# Reading a nanobody interface with a helix-turn-helix regulator

The starting design was a 118-residue nanobody against a helix-turn-helix transcriptional regulator from Atopobiaceae, possibly just one domain of that protein.

Target: MLHAMQIIPDVARTHVCTQVEVDMRSMLKVRLFEADMSQKELAERVGVSKDTVWRWTTDEGVGSMTLRRAVEVSEVLGCDVDGQFGLFRR

Starting nanobody: QVQLQESGGGLVQAGGSLRLSCAGSGRTSSILVVAWFRQAPGKEREFVSSIRMSDGSAVYRDSVKGRFTIARDNAANAVYLQMNSLKPEDTAVYYCAALLRYELSTYWGQGTQVTVSS

Predicted complex (target, then binder):
């Protein structure tokens, strides 16, 4: 049994385990501020929980947003998905 | 605590210019973004422009792009909105607001009236 079965302590070096390092910063709080919209209002408009929107405002959680959700959010806020006026920065 | 004070509003003829100022006091080092909003009578408040205090990157609503310029003066703890080629449609109360790095709430100024006559 190879290195893949020992992934818990020594996985930093393997790319075969498909560890995707996503180093993103959430811009969602900034876009909400610019749209003059609360997290609660965004949650209602896109049909998700307030906890889900809160998670999207964190750097650790913004990557959990699906592409479909990112498009919906950007349309509601009047911003882009990516780029200078986007929902996240790399 | 952050306090914001707008100034520079007034009456101007169409095609004219005004420069709005947003002066900050208190713990201004925590401010991440300053934005200008405006609200005309009977309309919802709308975004005009924002600037990130760390690097000066600016965003503009499409209808003001090319006419308005937002700039910061970190030494003066102030943000300016230079408004050129003003139109009657720009008539509104203009508010500055600050988003702080570590808080969920925002801070707002009292507003300054801009009136553009034809």
């Amino acid at each position: 049994m190879l290195h893949a079965m020992q992934i818990i302590p020594d996985v930093a070096r393997t790319h075969v385990c498909t560890q995707v390092e996503v180093d993103m910063r959430s811009m969602l709080k900034v876009r909400l501020f610019e749209a003059d919209m609360s997290q609660k209002e965004l949650a209602e408009r896109v049909g998700v929980s307030k906890d889900t929107v809160w998670r999207w405002t964190t750097d650790e959680g913004v990557g959990s947003m699906t592409l479909r959700r990112a498009v919906e959010v950007s349309e509601v806020l009047g911003c882009d998905v990516d780029g200078q006026f986007g929902l996240f920065r790399r | 605590q952050v306090q914001l004070q707008e100034s520079g509003g007034g009456l101007v003829q169409a095609g004219g210019s005004l420069r709005l100022s947003c002066a900050g006091s208190g713990r201004t080092s925590s401010i991440l973004v300053v934005a200008w909003f405006r609200q005309a009578p009977g309309k919802e408040r709308e975004f005009v422009s924002s600037i990130r205090m760390s690097d000066g990157s600016a965003v503009y609503r499409d209808s003001v792009k090319g006419r308005f310029t937002i700039a910061r003066d970190n030494a003066a703890n102030a943000v300016y909105l230079q408004m050129n080629s003003l139109k009657p449609e720009d008539t509104a109360v203009y508010y500055c607001a600050a988003l702080l790095r570590y808080e969920l709430s925002t801070y707002w100024g009292q507003g300054t009236q801009v009136t553009v006559s034809s």

All structures, and all verdicts on whether binding strengthened, weakened or held, came from computation rather than experiment. Numbering is sequential along each chain, not by antibody convention.

The nanobody sat against a target helix, surrounding its Phe33 with Val33 and Ala35 of CDR1, framework Phe37, and Ala97, Leu99 and Thr106 of CDR3. Ser50 of CDR2 hydrogen-bonded to target Glu34, and framework Arg45 formed a salt bridge with target Asp36. This design was the first running best.

## 1. L99R and T106F

These CDR3 substitutions made predicted affinity fall sharply. Leu99 had packed against target Val30 and Phe33, and Thr106 against Phe33. The variant had no reliable pose; burying a charge or crowding the ring could be responsible.

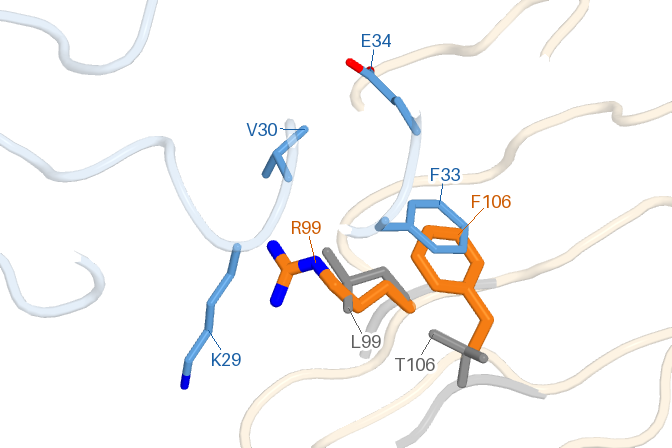
L99R and T106F overlaid on the earlier pose near target Val30 and Phe33, with old side chains gray, new ones orange and target residues blue. Only one of the repeated predictions is pictured each time, with dashes for its possible hydrogen bonds; some don't hold up in repeat predictions, and the text doesn't count them.

## 2. V33Y and V59L

Predicted affinity rose with V33Y in CDR1 and V59L in CDR2. Tyr33 kept valine's contacts with target Val30 and Phe33, and Leu59 stayed against target Phe85. The larger side chains may have covered these nonpolar surfaces better. Framework Trp108 also reached target Asp36, while Phe37 left target Phe33. This became the running best.

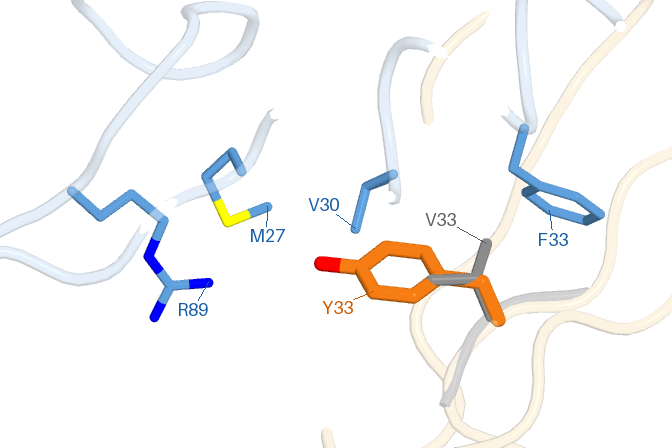
V33Y beside target Met27, Val30 and Phe33.

## 3. S57T and L104E

Combining S57T in CDR2 with L104E in CDR3 raised predicted affinity. Thr57 brushed target Gln84, where serine had lacked a stable contact. Leu104 had by now only grazed target Lys29, whereas Glu104 packed against target Gln39 and formed a salt bridge with target Lys50, suggesting that an acid suited these polar surroundings. Target Lys29 also gained packing from Leu99 and backbone hydrogen bonds with Leu100 and Arg101. Both substitutions were carried forward.

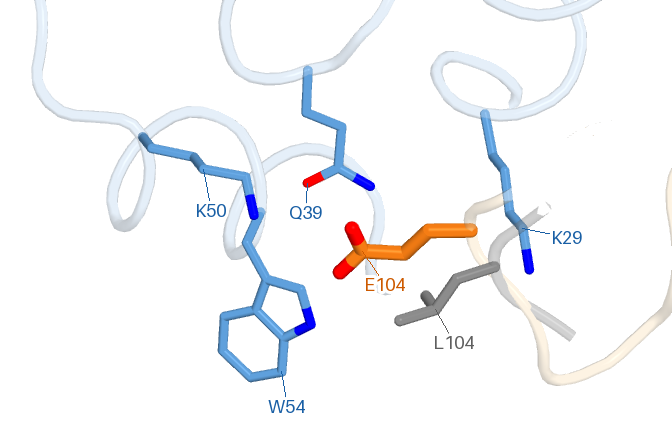
L104E among target Lys29, Gln39, Lys50 and Trp54.

## 4. E104T and T106R

This CDR3 pair left predicted affinity about level. Thr104 gave up the salt bridge and scarcely reached target Gln39, and CDR3 lost backbone hydrogen bonds to target Lys29. Arg106 still packed against target Phe33 and added a hydrogen bond to the backbone of target Met37, perhaps compensating. The running best stood.

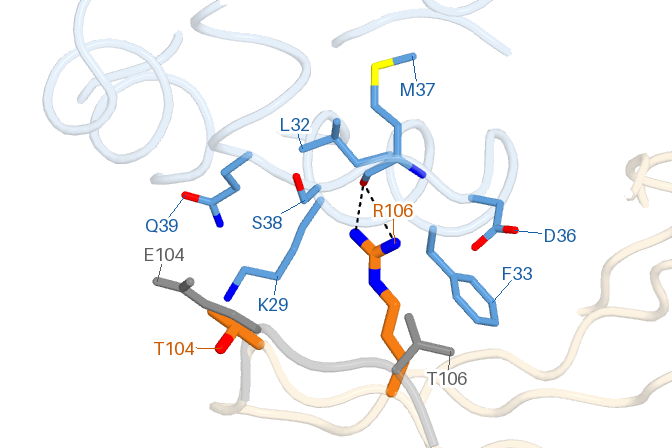
T106R and E104T near target Phe33, Met37 and Gln39.

## 5. R52K and L59W

A steep fall in predicted affinity followed these CDR2 substitutions. Lys52, like arginine, lay near the positive target Arg89, and it also approached target Arg25. Trp59 remained against target Phe85, but its bulk may have shifted the interface: Ser50 stopped packing against target Glu34, and Leu100 lost its bond to target Lys29.

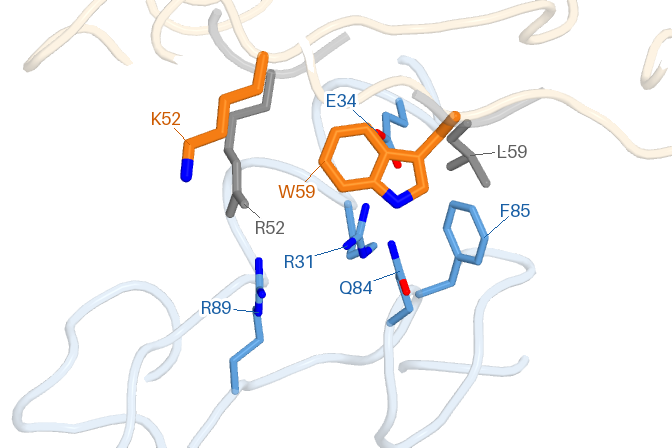
L59W and R52K with target Glu34, Phe85 and Arg89.

## 6. A35Y and T57N

With A35Y in CDR1 and T57N in CDR2, predicted affinity fell heavily. No dependable pose emerged. Thr57 had only skimmed target Gln84, while Ala35 had lain directly against target Phe33, so insufficient room for tyrosine is a plausible explanation.

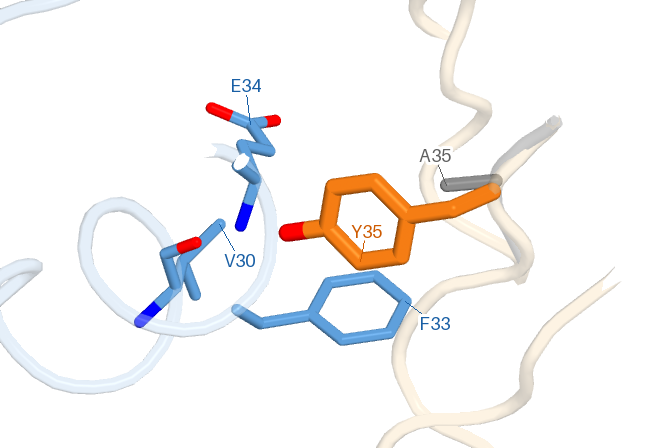
A35Y superimposed on the earlier pose beside target Val30, Phe33 and Glu34.

## 7. A58V and R101S

Predicted affinity fell for A58V in CDR2 with R101S in CDR3. Position 58 still just touched target Phe85. Ser101 lost arginine's backbone hydrogen bond to target Lys29, as did neighboring Leu100, and Glu104 left target Gln39. Side chains can influence backbone bonding through loop shape, which may have happened here.

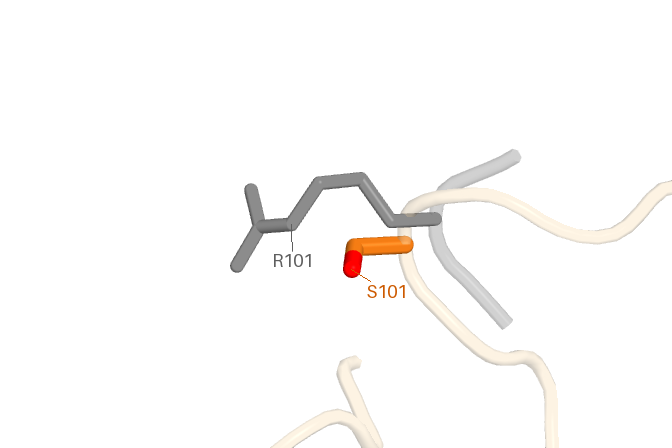
R101S, with no target residue near enough to be drawn.

## 8. R52K and A58G

Predicted affinity was essentially unchanged by this CDR2 pair. Lys52 made no lasting target contact, unlike arginine near target Arg89, and Gly58 grazed target Phe85 as alanine had. The running best stayed. Lysine's tolerance here suggests that tryptophan was the larger problem in variant 5.

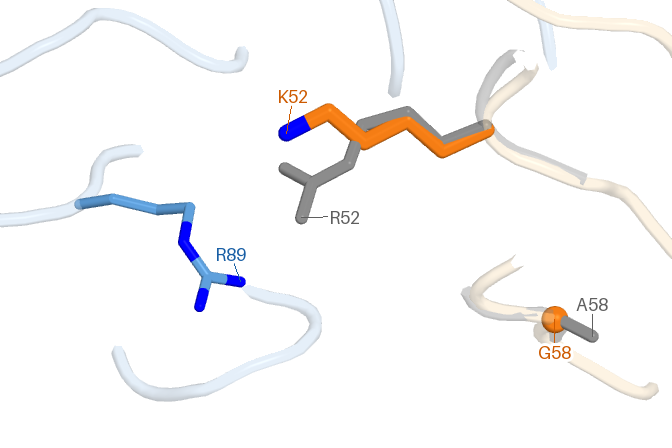
R52K and A58G with target Arg89.

## 9. A97L and L99I

Together, these CDR3 substitutions sent predicted affinity far down. Ala97 had contacted target Phe33, and Leu99 target Lys29, Val30 and Phe33; the variant could not be placed confidently. Both replacements were hydrophobic, so added volume or altered branching seems a likelier cause than polarity.

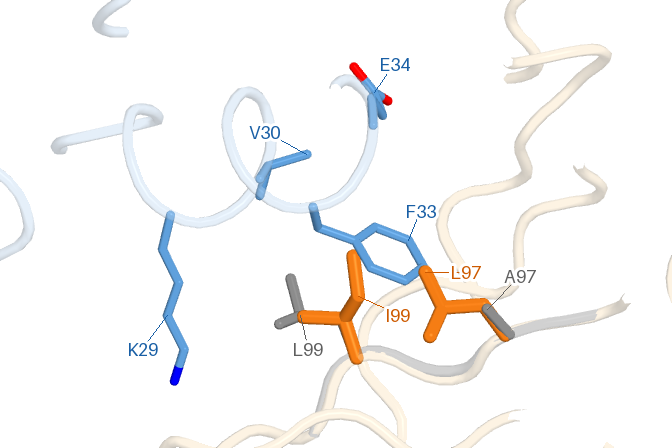
L99I and A97L laid over the earlier pose near target Lys29, Val30 and Phe33.

## 10. Y33D and L59E

Introducing Y33D in CDR1 and L59E in CDR2 lowered predicted affinity greatly. The pose changed: position 33 moved from target Val30 and Phe33 to Leu67, and position 59 from target Phe85 to a glancing contact with Arg68. Carboxylates are costly to bury, which probably disfavored the original nonpolar site.

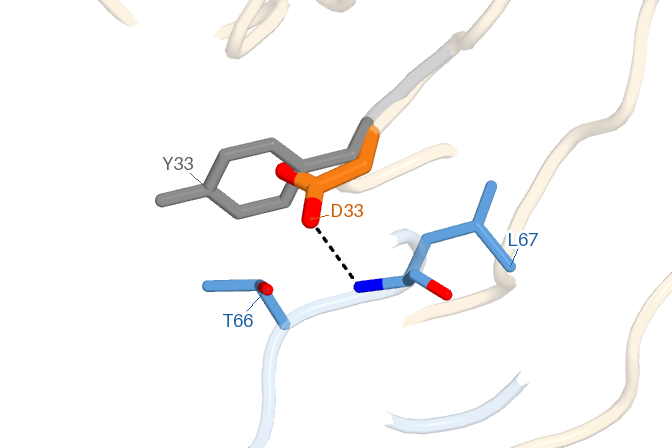
Y33D near target Thr66 and Leu67, with the old binder laid onto the new pose.

## 11. Y33I and L99M

Predicted affinity dropped a long way with Y33I in CDR1 and L99M in CDR3. Both side chains kept their target partners, including Val30 and Phe33. However, Leu100, Arg101 and Glu103 lost their backbone hydrogen bonds to target Lys29, suggesting that similar hydrophobicity was not enough to keep CDR3 seated.

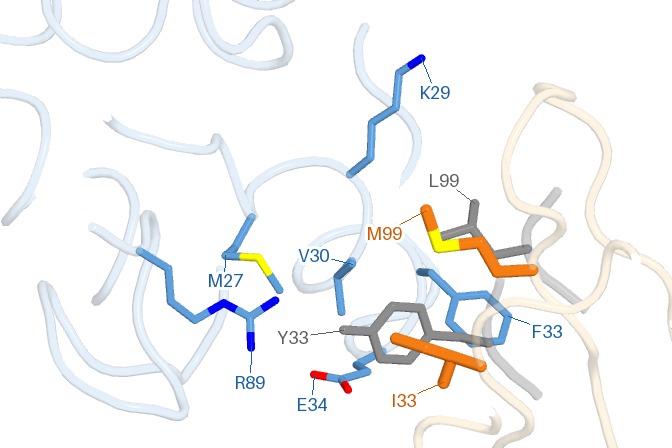
L99M and Y33I beside target Lys29, Val30 and Phe33.

## 12. R52G and T106V

R52G in CDR2 and T106V in CDR3 brought a rise in predicted affinity. Glycine made no stable contact but removed a positive charge near target Arg89. Valine replaced threonine's hydroxyl with a methyl against target Phe33. Less repulsion and better nonpolar packing could each have helped. Phe37 also regained target Phe33, and Thr57 settled against target Gln84 and Phe85. This became the running best.

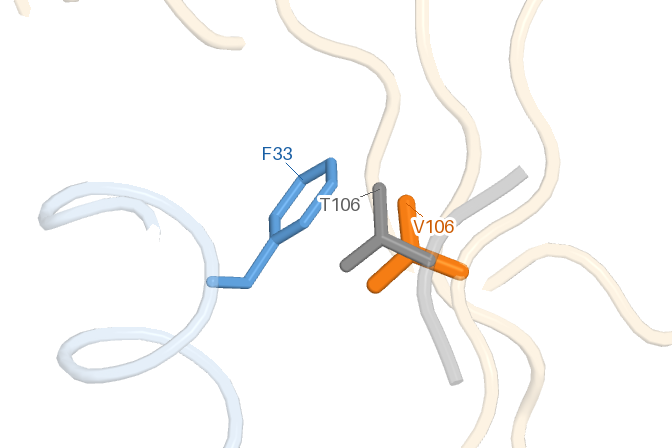
T106V next to target Phe33.

## 13. A35I and E104L

For A35I in CDR1 with E104L in CDR3, predicted affinity fell steeply. Ala35 had rested on target Phe33 and Glu104 on target Gln39, and no convincing pose remained. Earlier designs had accommodated Leu104, pointing toward crowding at position 35.

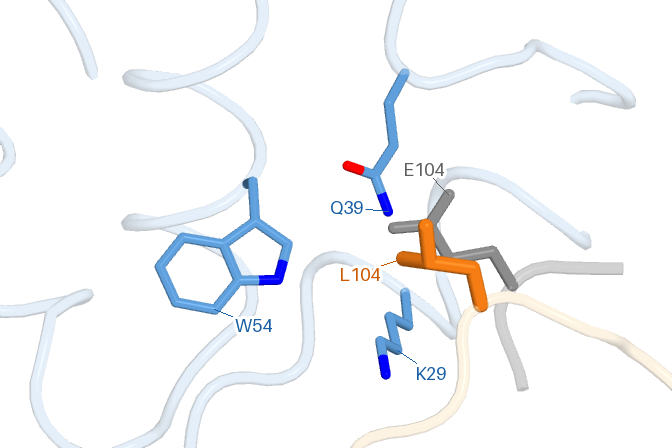
E104L near target Lys29, Gln39 and Trp54.

## 14. Y33V and Y102P

Pairing Y33V in CDR1 with Y102P in CDR3 reduced predicted affinity. Valine kept target Val30 and Phe33 but missed Met27, which tyrosine had by now reached. Pro102 lost a faint contact with target Lys29, and Leu99, Leu100 and Arg101 lost their interactions with it too. Proline's constrained backbone may have reshaped the loop.

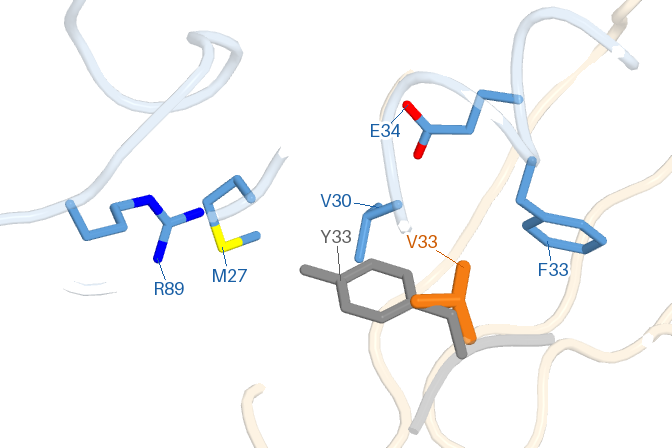
Y33V with target Met27, Val30 and Phe33.

## 15. S50R and L99F

Predicted affinity fell markedly after S50R in CDR2 and L99F in CDR3. Arg50 exchanged serine's hydrogen bond to target Glu34 for a salt bridge, but approached the like-charged target Arg31. Phe99 retained leucine's partners. The added bulk may have displaced neighbors, since Tyr33 left target Phe33, Thr57 left target Phe85, and Leu100 lost its bond to target Lys29.

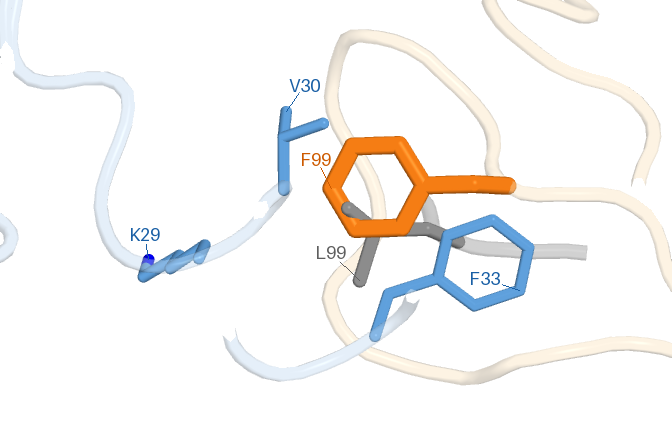
L99F beside target Lys29, Val30 and Phe33.

## 16. V34T and S50V

The fall in predicted affinity was large for V34T in CDR1 with S50V in CDR2. Thr34 lost valine's marginal contact with target Phe33. Val50 still packed against target Glu34 but could not hydrogen-bond to it, plausibly leaving that carboxylate short of a partner.

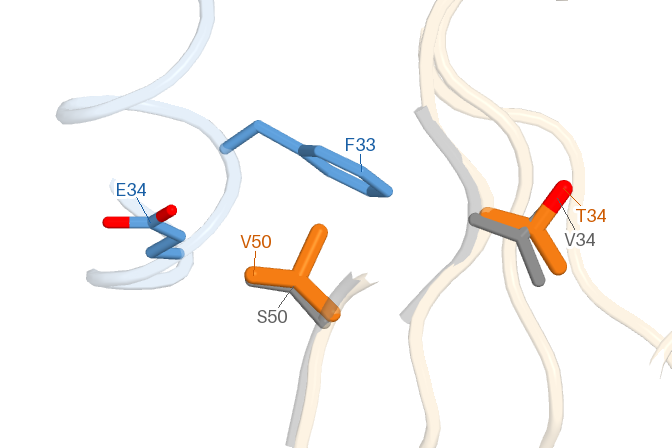
S50V and V34T near target Phe33 and Glu34.

## 17. S50G and A97L

S50G in CDR2 with A97L in CDR3 cut predicted affinity severely. Gly50 lost contact with target Glu34, and a new hydrogen bond from Tyr33 to that residue apparently did not compensate. Leu97 packed against target Phe33 as alanine had, though it may have crowded the site.

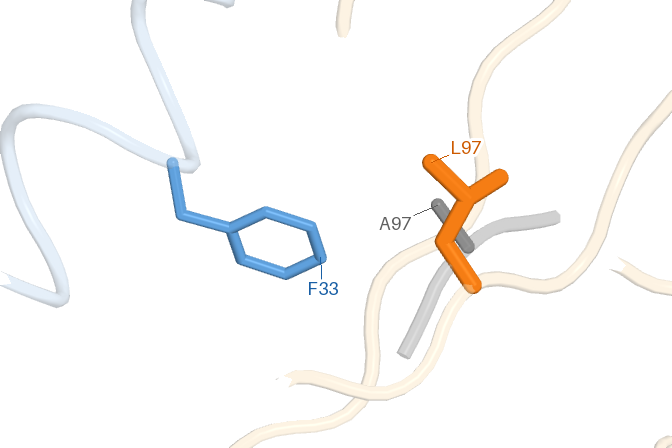
A97L against target Phe33.

## The resulting design

Variant 12 was the overall best, carrying V33Y, R52G, S57T, V59L, L104E and T106V. Its predicted affinity was far above the starting design's, and its interface was modelled confidently.

Final nanobody: QVQLQESGGGLVQAGGSLRLSCAGSGRTSSILYVAWFRQAPGKEREFVSSIGMSDGTALYRDSVKGRFTIARDNAANAVYLQMNSLKPEDTAVYYCAALLRYEESVYWGQGTQVTVSS

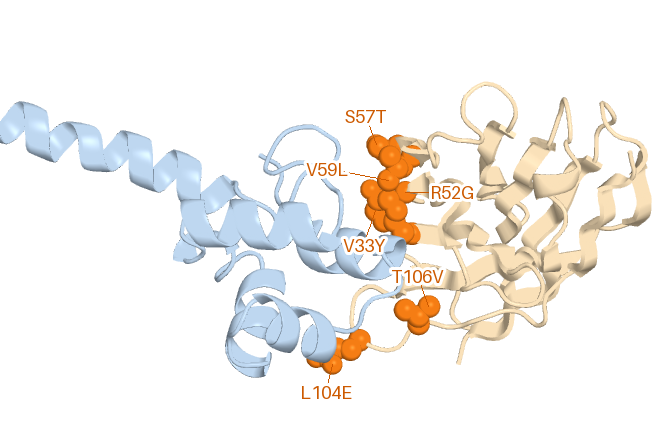
The final complex, with the target pale blue, the binder pale orange and side chains differing from the start as orange spheres.

## What the predictions favor

Substitutions came in pairs, so individual preferences remain inferences. The predictions favored a close-fitting, largely nonpolar pocket around target Phe33: tyrosine at binder position 33, small alanines at 35 and 97, Phe37, leucine at 99 and valine at 106. Binder Thr57 and Leu59 covered target Phe85.

Polar contacts bordered this core. Binder Ser50 supplied a small hydrogen-bond donor to target Glu34, while Arg45 paired with target Asp36 and Asp55 with target Arg89. The CDR3 backbone bonded to target Lys29, and Glu104 lay against target Gln39, although its earlier salt bridge did not persist.

The predictions argued against enlarging binder positions 35 or 97, replacing Ser50 or Leu99, putting acids at 33 and 59 or tryptophan at 59, and disturbing the CDR3 backbone. They also leaned toward leaving position 52 uncharged beside the target's arginines.